# Shaping a nanobody against 5-carboxymethyl-2-hydroxymuconate Delta-isomerase

A leucine on the face of a helix, set among charged residues and glutamines, was the most distinctive feature of this site. The target was 5-carboxymethyl-2-hydroxymuconate Delta-isomerase from Betaproteobacteria, possibly a single domain of it, and the binder was a 120-residue nanobody. However believable they look, all structures and binding effects here were computed, not measured.

Target sequence: MPHLIVEYSENLTQFDPSACLAAANVALVASGHFEEVDVKSRAHCISTFRIGEQPNGRAFVAARLFILSGRSLQIKQDLSLRILQTLQEQVPSGTGMATQISVEVVDIDRGCYAKVVVEG

Starting nanobody: QVQLQESGGGLVQAGGSLRLSCAASGSTDGIRLTGWYRQAPGKQRELLASIIDWGHAAYADSVKDRFTISRDNAKNTVYLQINSLKPEDTAVYYCNSVVLQSNGDYKFYWGQGTQVTVSS

Folding the sequences together gives this model.
Amino acid sequence: MPHLIVEYSENLTQFDPSACLAAANVALVASGHFEEVDVKSRAHCISTFRIGEQPNGRAFVAARLFILSGRSLQIKQDLSLRILQTLQEQVPSGTGMATQISVEVVDIDRGCYAKVVVEG
Amino acid sequence: QVQLQESGGGLVQAGGSLRLSCAASGSTDGIRLTGWYRQAPGKQRELLASIIDWGHAAYADSVKDRFTISRDNAKNTVYLQINSLKPEDTAVYYCNSVVLQSNGDYKFYWGQGTQVTVSS
Repeated sequence: MPHLIVEYSENLTQFDPSACLAAANVALVASGHFEEVDVKSRAHCISTFRIGEQPNGRAFVAARLFILSGRSLQIKQDLSLRILQTLQEQVPSGTGMATQISVEVVDIDRGCYAKVVVEG
Repeated sequence: QVQLQESGGGLVQAGGSLRLSCAASGSTDGIRLTGWYRQAPGKQRELLASIIDWGHAAYADSVKDRFTISRDNAKNTVYLQINSLKPEDTAVYYCNSVVLQSNGDYKFYWGQGTQVTVSS
């Protein structure tokens, strides 16, 4: 842990998901709440989506950060805002596309989490 | 409805120090995260340090041991102490605040910037 999952609508044609994940990982490491090597992120391009009742001109970037339970609400708010800041910097502005950006921090039950490292 | 005003920039010799101030006015109760950025001519704006409303600070690796961010809640002011300055630190320094709105969304507000020039 942690895992960051970023979903974005495919109509964001100028959005660079690889650069976004790199910047998000830097922000997560800089937060001081995680070991650098444990921060894992990925992005999914969403081809089938709808925002409200209009078919065009609207886009989204939605991130979920999964972390082990036990952190305070203040720490979780810190993480959500820092990821939001990163995502906002990575989404092109002035393109005519109204883009909603959201971040969730999701607790994973610490007692139900298992992990092993396999050496290379 | 938040206005940010940077101050404290100027001309300084290499090895010197400055303390930059970001004074917030207007509807400041919603400020959750404030960051200091810089932008040199021809370069992209980079995040240097940020501080959340309850005091946790984070830093870019490039400035980690030379810069310190702090906040004075009574003055609605966030400071960036910049030490051991080098000519490559020459840039316009901006502050930015992430502000919770009444509808539950966030807005980003920028100051106009303060010039820092480091002579060799």

Numbering runs sequentially along each chain, without an antibody scheme. In the starting model, the central leucine, target L81, lay against binder R32 and L33 from CDR1 and Y106 from CDR3. CDR2 covered the target helix from Q74 to R82 and reached S31 and H33, while binder Y37 and F108 covered the stretch from L84 to E89. A script made each replacement on the running best, initially the starting nanobody.

## 1. R32L

Binder R32 in CDR1, which rested against target L81, became leucine. The predicted effect was negative.

L32 still touched L81, and binder V98 and W110 picked up target Q85 and E89, respectively. However, binder Y37 lost its hydrogen bonds to those same residues, and W54 lost its bond to the target Q74 backbone. The cost may have come from a shift across the wider interface.

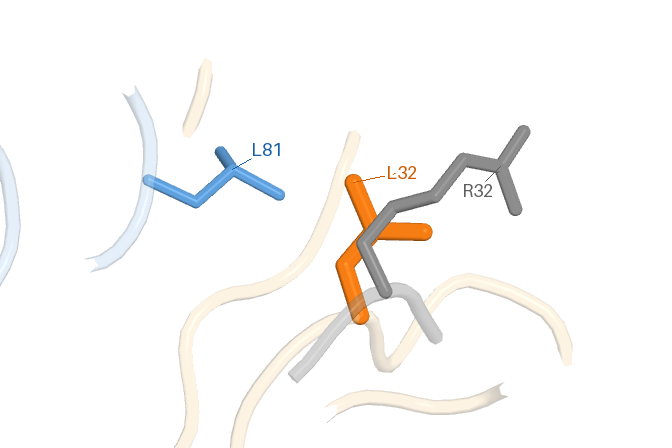
R32L beside target L81, with the old side chain in gray, the new one in orange and the target in blue. In every panel, a dashed line is a polar contact in that particular model; only those that persist from model to model count as bonds in the text.

## 2. Y106L

Leucine replaced binder Y106, the CDR3 tyrosine lying across target L81 and L84. This had a strongly negative predicted effect.

The nanobody could not be placed reliably, so no new contacts could be read. Leucine suits a hydrophobic patch in principle, but it may have lacked the reach and broad face of the ring.

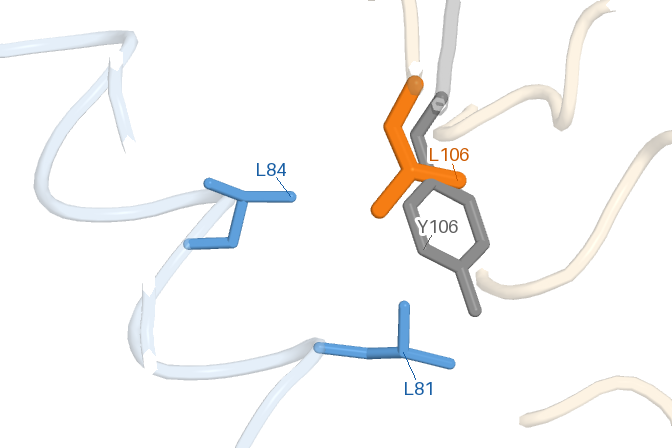
Y106L with target L81 and L84.

## 3. Y106V

This design exchanged the same tyrosine, over target L81 and L84, for valine. Compared with the running best, the predicted effect was strongly negative.

Again no trustworthy arrangement emerged. With both smaller aliphatic residues faring badly, the likeliest reading was that this leucine pair needed a larger, probably aromatic, cover.

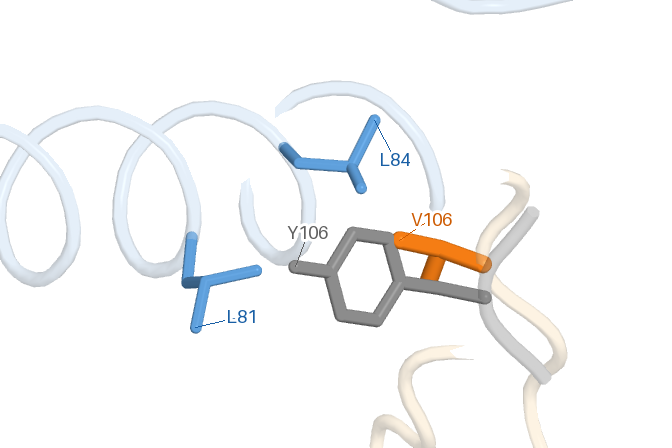
Y106V next to target L81 and L84.

## 4. A58S

In CDR2, binder A58 only grazed target A30, S31 and R82, and it was changed to serine. The predicted effect was neutral, and alanine stayed.

S58 settled against S31 and hydrogen-bonded to R82, while binder W54 lost its bond to the target Q74 backbone and its contact with I75. The gains and losses may have cancelled.

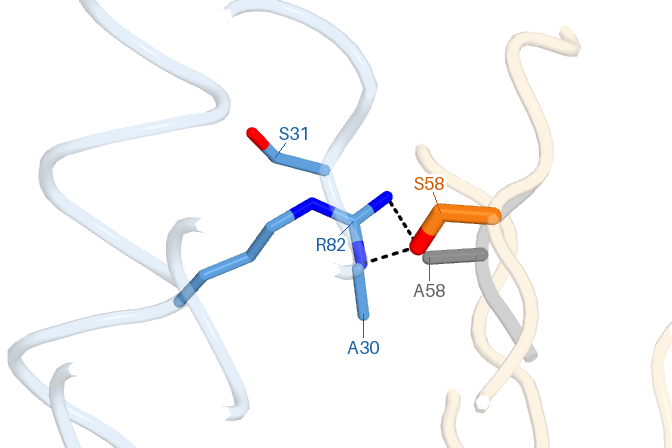
A58S among target A30, S31 and R82.

## 5. F108L

Binder F108 in CDR3, in contact with target L84, Q85 and Q88, became leucine. The prediction hardly moved, so the running best kept phenylalanine.

L108 held Q85 and Q88 but released L84. Elsewhere, binder Y59 formed a backbone hydrogen bond with target A30, and binder V98 and W110 met target Q85 and E89. The bonds from binder Y37 to target E89 and from binder H56 to target D78 disappeared. A medium-sized hydrophobic residue apparently sufficed.

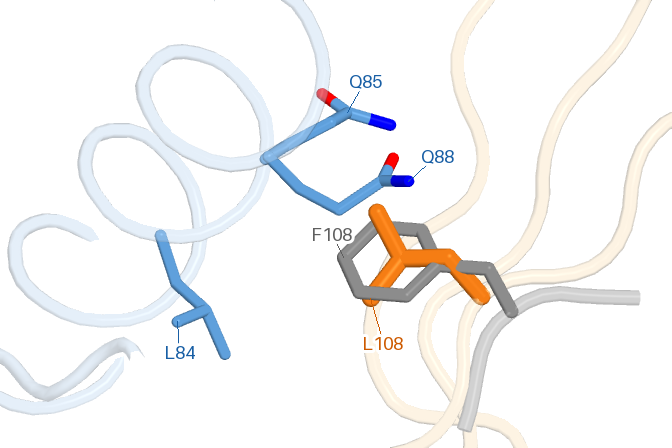
F108L facing target L84, Q85 and Q88.

## 6. W54D

Aspartate took the place of binder W54, a CDR2 residue that leaned on target Q74 and I75 and hydrogen-bonded to the Q74 backbone. The predicted effect came out negative.

D54 scarcely reached Q74, and binder H56 lost its hydrogen bond to target D78. Removing the large ring probably cost packing, and a carboxylate near the acidic D78 may have added repulsion.

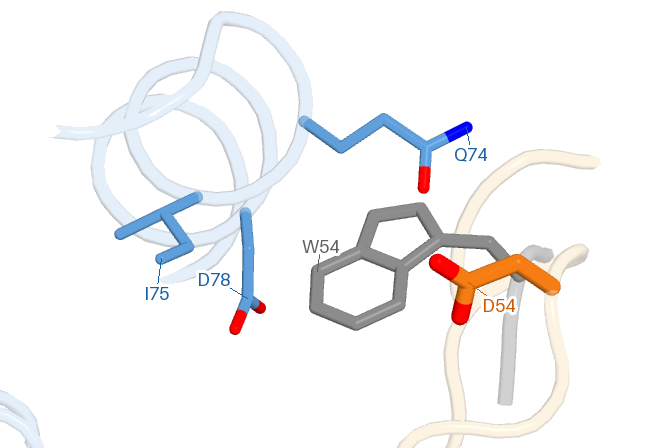
W54D near target Q74, I75 and D78.

## 7. I52L

Binder I52 in CDR2 sat against target D78 and was replaced by its isomer, leucine. This was neutral in the prediction and was not carried forward.

L52 touched both D78 and R82, but binder W54 gave up its bond to the target Q74 backbone and its contact with I75. The position seemed to accept a different shape of similar volume.

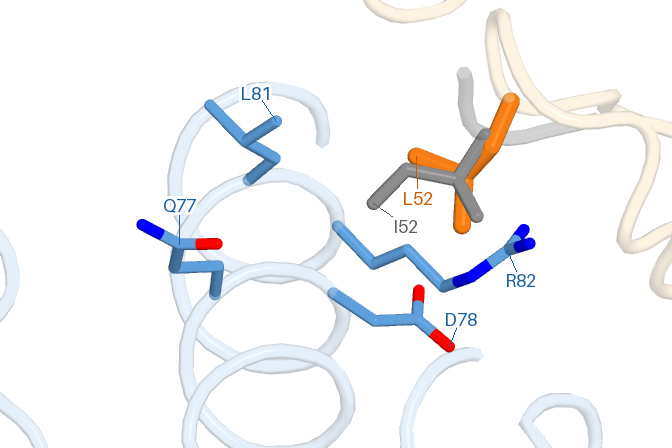
I52L with target Q77, D78, L81 and R82.

## 8. I52Y

The same isoleucine, resting on target D78, next became tyrosine. A negative predicted effect followed.

The placement of the nanobody was too uncertain for contacts to explain the result. One possibility was that the long, rigid ring fitted poorly between CDR2 and the target helix.

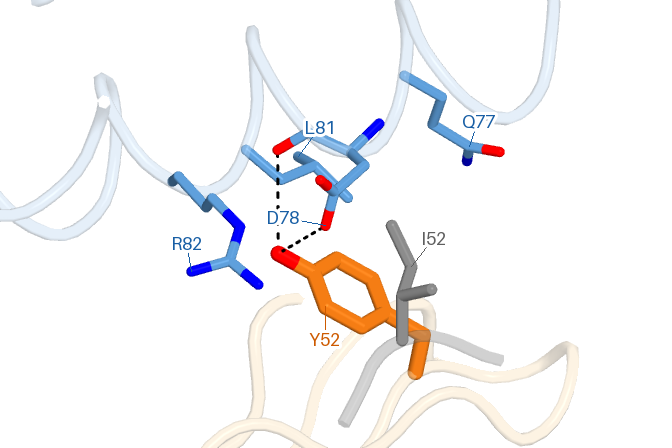
I52Y alongside target Q77, D78, L81 and R82.

## 9. F108W

Tryptophan replaced binder F108, which spanned target L84, Q85 and Q88. Here the predicted effect was negative.

W108 retained only Q88. Binder V98 gained contact with target Q85, and binder W54 lost its bond to the target Q74 backbone. Leucine had given up L84 without a net penalty, so the larger ring's failure to sit against Q85 was the more plausible problem.

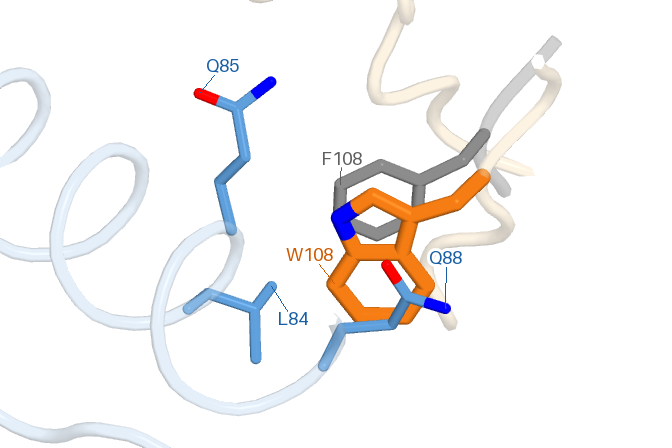
F108W beside target L84, Q85 and Q88.

## 10. L33V

Binder L33 in CDR1, nestled against target L81 and R82, was shortened to valine. The predicted effect was negative by a wide margin.

No dependable model of the complex resulted. Valine is only one carbon smaller, but it branches closer to the backbone, which suggested that this position depended on leucine's particular length and shape.

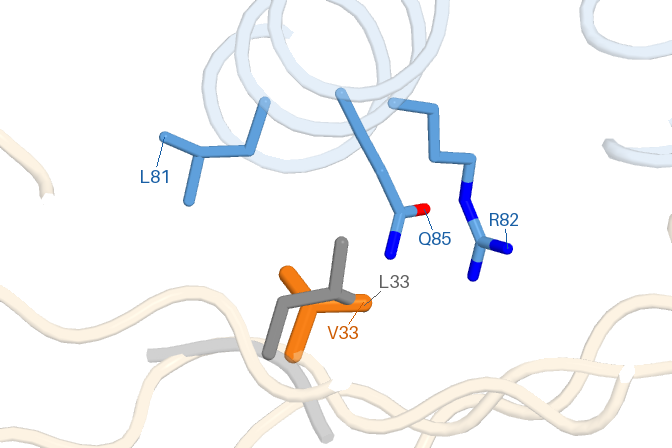
L33V with target L81, R82 and Q85.

## 11. D53Y

Binder D53 in CDR2 had no consistent contact with the target, and this design made it tyrosine. The predicted effect was positive, and the design became the running best.

Y53 lay against target Q77 and hydrogen-bonded to it, although binder W54 lost touch with target I75. Tyrosine offers a glutamine both a flat surface and a polar partner, and its length probably let it bridge a gap that aspartate could not.

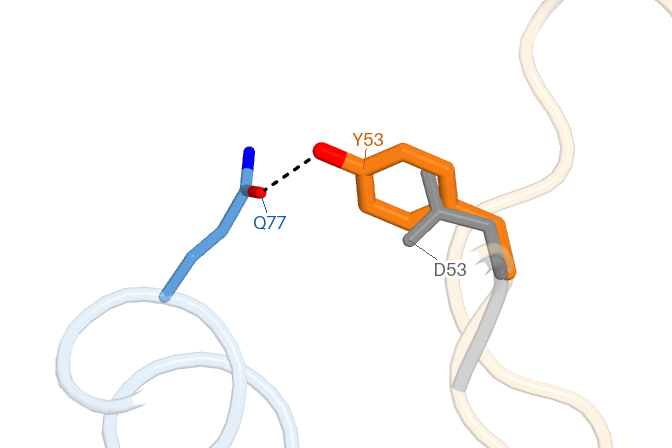
D53Y and target Q77.

## 12. F108S

With Y53 in place, serine was substituted for binder F108 over target L84, Q85 and Q88. The replacement had a negative predicted effect.

S108 touched only Q88, while binder W54 gained contact with target Q77. Serine and tryptophan differ greatly, yet both lost Q85 and both fared worse. That supported the idea that position 108 needed to cover this glutamine.

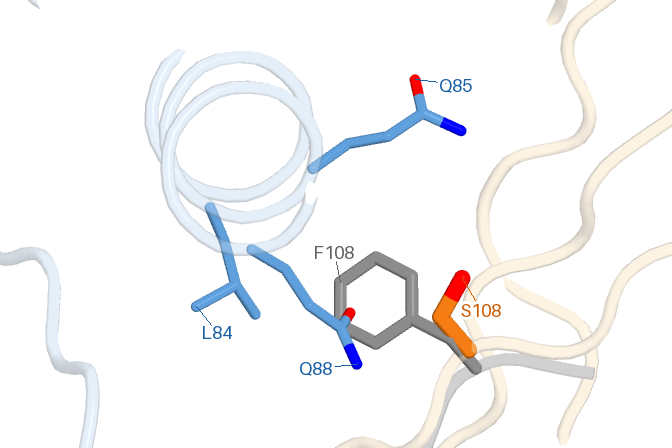
F108S near target L84, Q85 and Q88.

## 13. N96S

At the base of CDR3, binder N96 made only glancing contact with target Q85 and was changed to serine. The predicted effect was positive, so S96 joined Y53 in the running best.

S96 had no persistent target contact, and the contacts did not explain the gain. A smaller polar residue may have helped the loop or its neighbors settle.

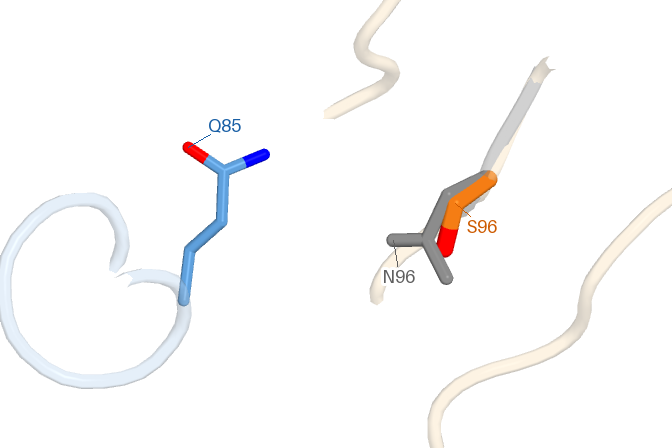
N96S and target Q85.

## 14. Y53L

Leucine replaced binder Y53, which had been touching and hydrogen-bonding to target Q77. In the prediction, the effect was strongly negative, and tyrosine stayed.

L53 made no lasting contact with the target. Like the original aspartate, it failed to engage Q77, suggesting that tyrosine's reach and hydroxyl mattered more than hydrophobicity alone.

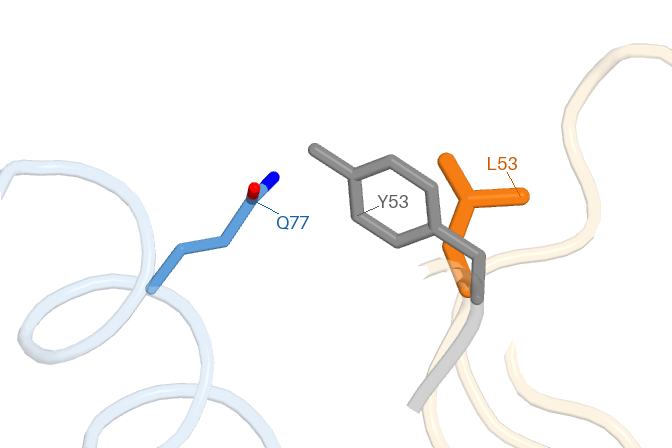
Y53L shown with target Q77.

## 15. V98I

Binder V98 in CDR3, which just brushed target L81 and L84, became isoleucine. With a positive predicted effect, this design took over as the running best, carrying Y53, S96 and I98.

I98 rested against target Q85. The extra carbon probably filled a small space beside the glutamine while preserving valine's branching near the backbone.

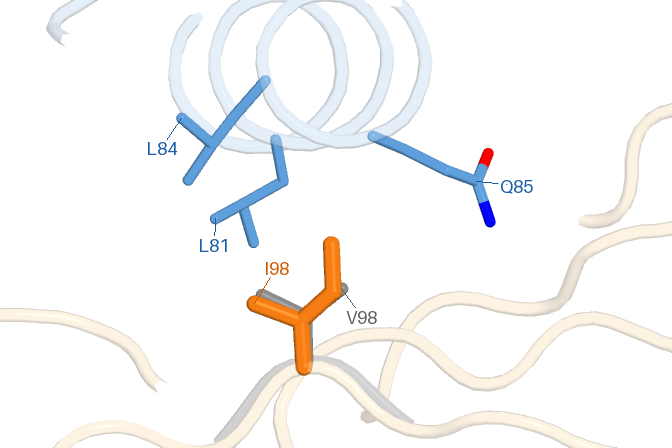
V98I among target L81, L84 and Q85.

## 16. W54Y

By now binder W54 simply leaned on target Q74, and it was exchanged for tyrosine. The predicted effect was neutral, leaving tryptophan in place.

Y54 kept Q74 and added both packing and a hydrogen bond with target D78. Set beside the aspartate result, this suggested that either aromatic ring could serve. The new bond may only have repaid the cost of taking polar groups out of water.

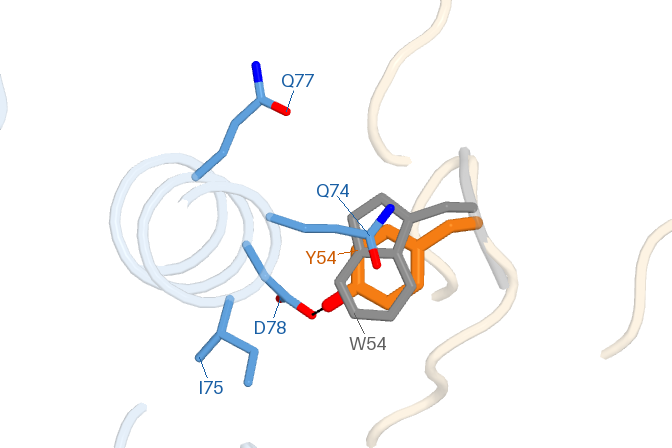
W54Y with target Q74, I75, Q77 and D78.

## 17. L33Y

Binder L33, which in the running best contacted target L81, R82 and Q85, became tyrosine. The predicted effect proved strongly negative.

Y33 touched the same residues, but binder Y53 no longer lay against target Q77. The added bulk may have disturbed the seating of neighboring CDR2. Together with the valine result, this pointed to a narrow tolerance for size at position 33.

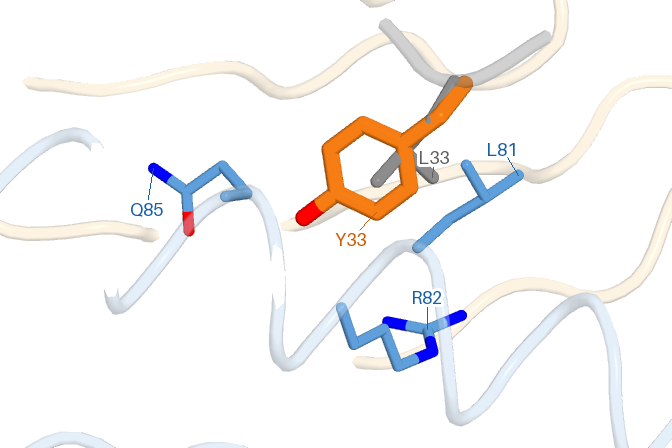
L33Y facing target L81, R82 and Q85.

## 18. I52Y

Tyrosine was tried again at binder I52, now alongside Y53, S96 and I98, where the isoleucine touched target D78 and L81. The result was a large negative predicted effect.

Y52 contacted D78, L81 and R82 and hydrogen-bonded to both charged residues. However, binder L33 lost target R82, binder Y53 lost its packing against target Q77, and binder H56 lost its bond to the target S31 backbone. The ring apparently made its own contacts at its neighbors' expense.

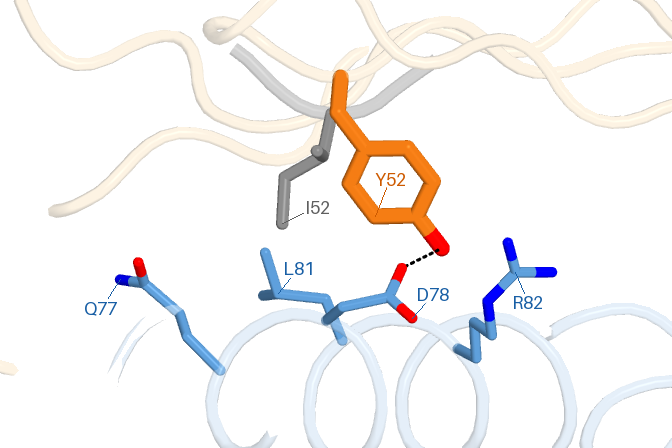
I52Y amid target Q77, D78, L81 and R82.

## What this target wants from a binder

The overall best was design 15, which combined D53Y, N96S and V98I. Its predicted binding was far better than that of the starting nanobody, although confidence in the modelled interface was only moderate.

Final nanobody: QVQLQESGGGLVQAGGSLRLSCAASGSTDGIRLTGWYRQAPGKQRELLASIIYWGHAAYADSVKDRFTISRDNAKNTVYLQINSLKPEDTAVYYCSSIVLQSNGDYKFYWGQGTQVTVSS

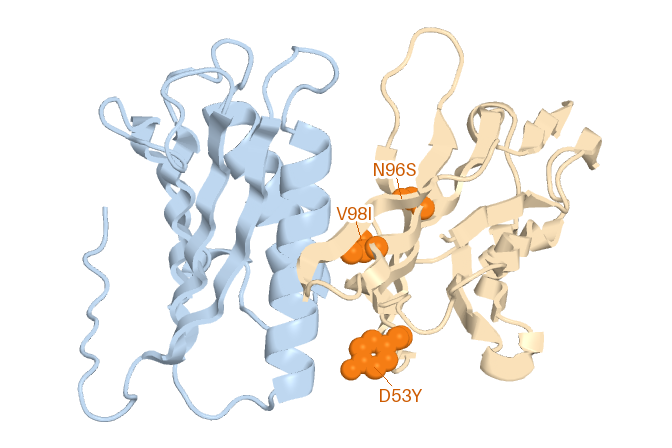
The whole final complex, with the target in pale blue, the binder in pale orange and the side chains changed from the start as orange spheres.

The predictions favored a closely fitted hydrophobic center around target L81. On the binder, that meant leucine at 33, isoleucine or leucine at 52, and tyrosine at 106 extending to target L84, with arginine preferred over leucine at 32.

Toward one end of the helix, they favored binder aromatics: tyrosine at 53 to reach target Q77, and tryptophan or tyrosine at 54 against target Q74. Toward the other, they favored covering target Q85 with isoleucine at binder position 98 and phenylalanine or leucine at 108, along with a small serine at 96. Hydrogen bonds completed the final model, from binder Y37 to target Q85 and E89, from binder S50 to target Q85, and from binder H56 to target S31 and R82, though those binder positions were never varied.

The predictions argued against small aliphatic residues at binder position 106, valine or tyrosine at 33, tyrosine at 52, leucine at 53, aspartate at 54, and very small or very large side chains at 108. All the predicted gains came at positions that had made little or no contact, while replacing residues already well seated was at best neutral.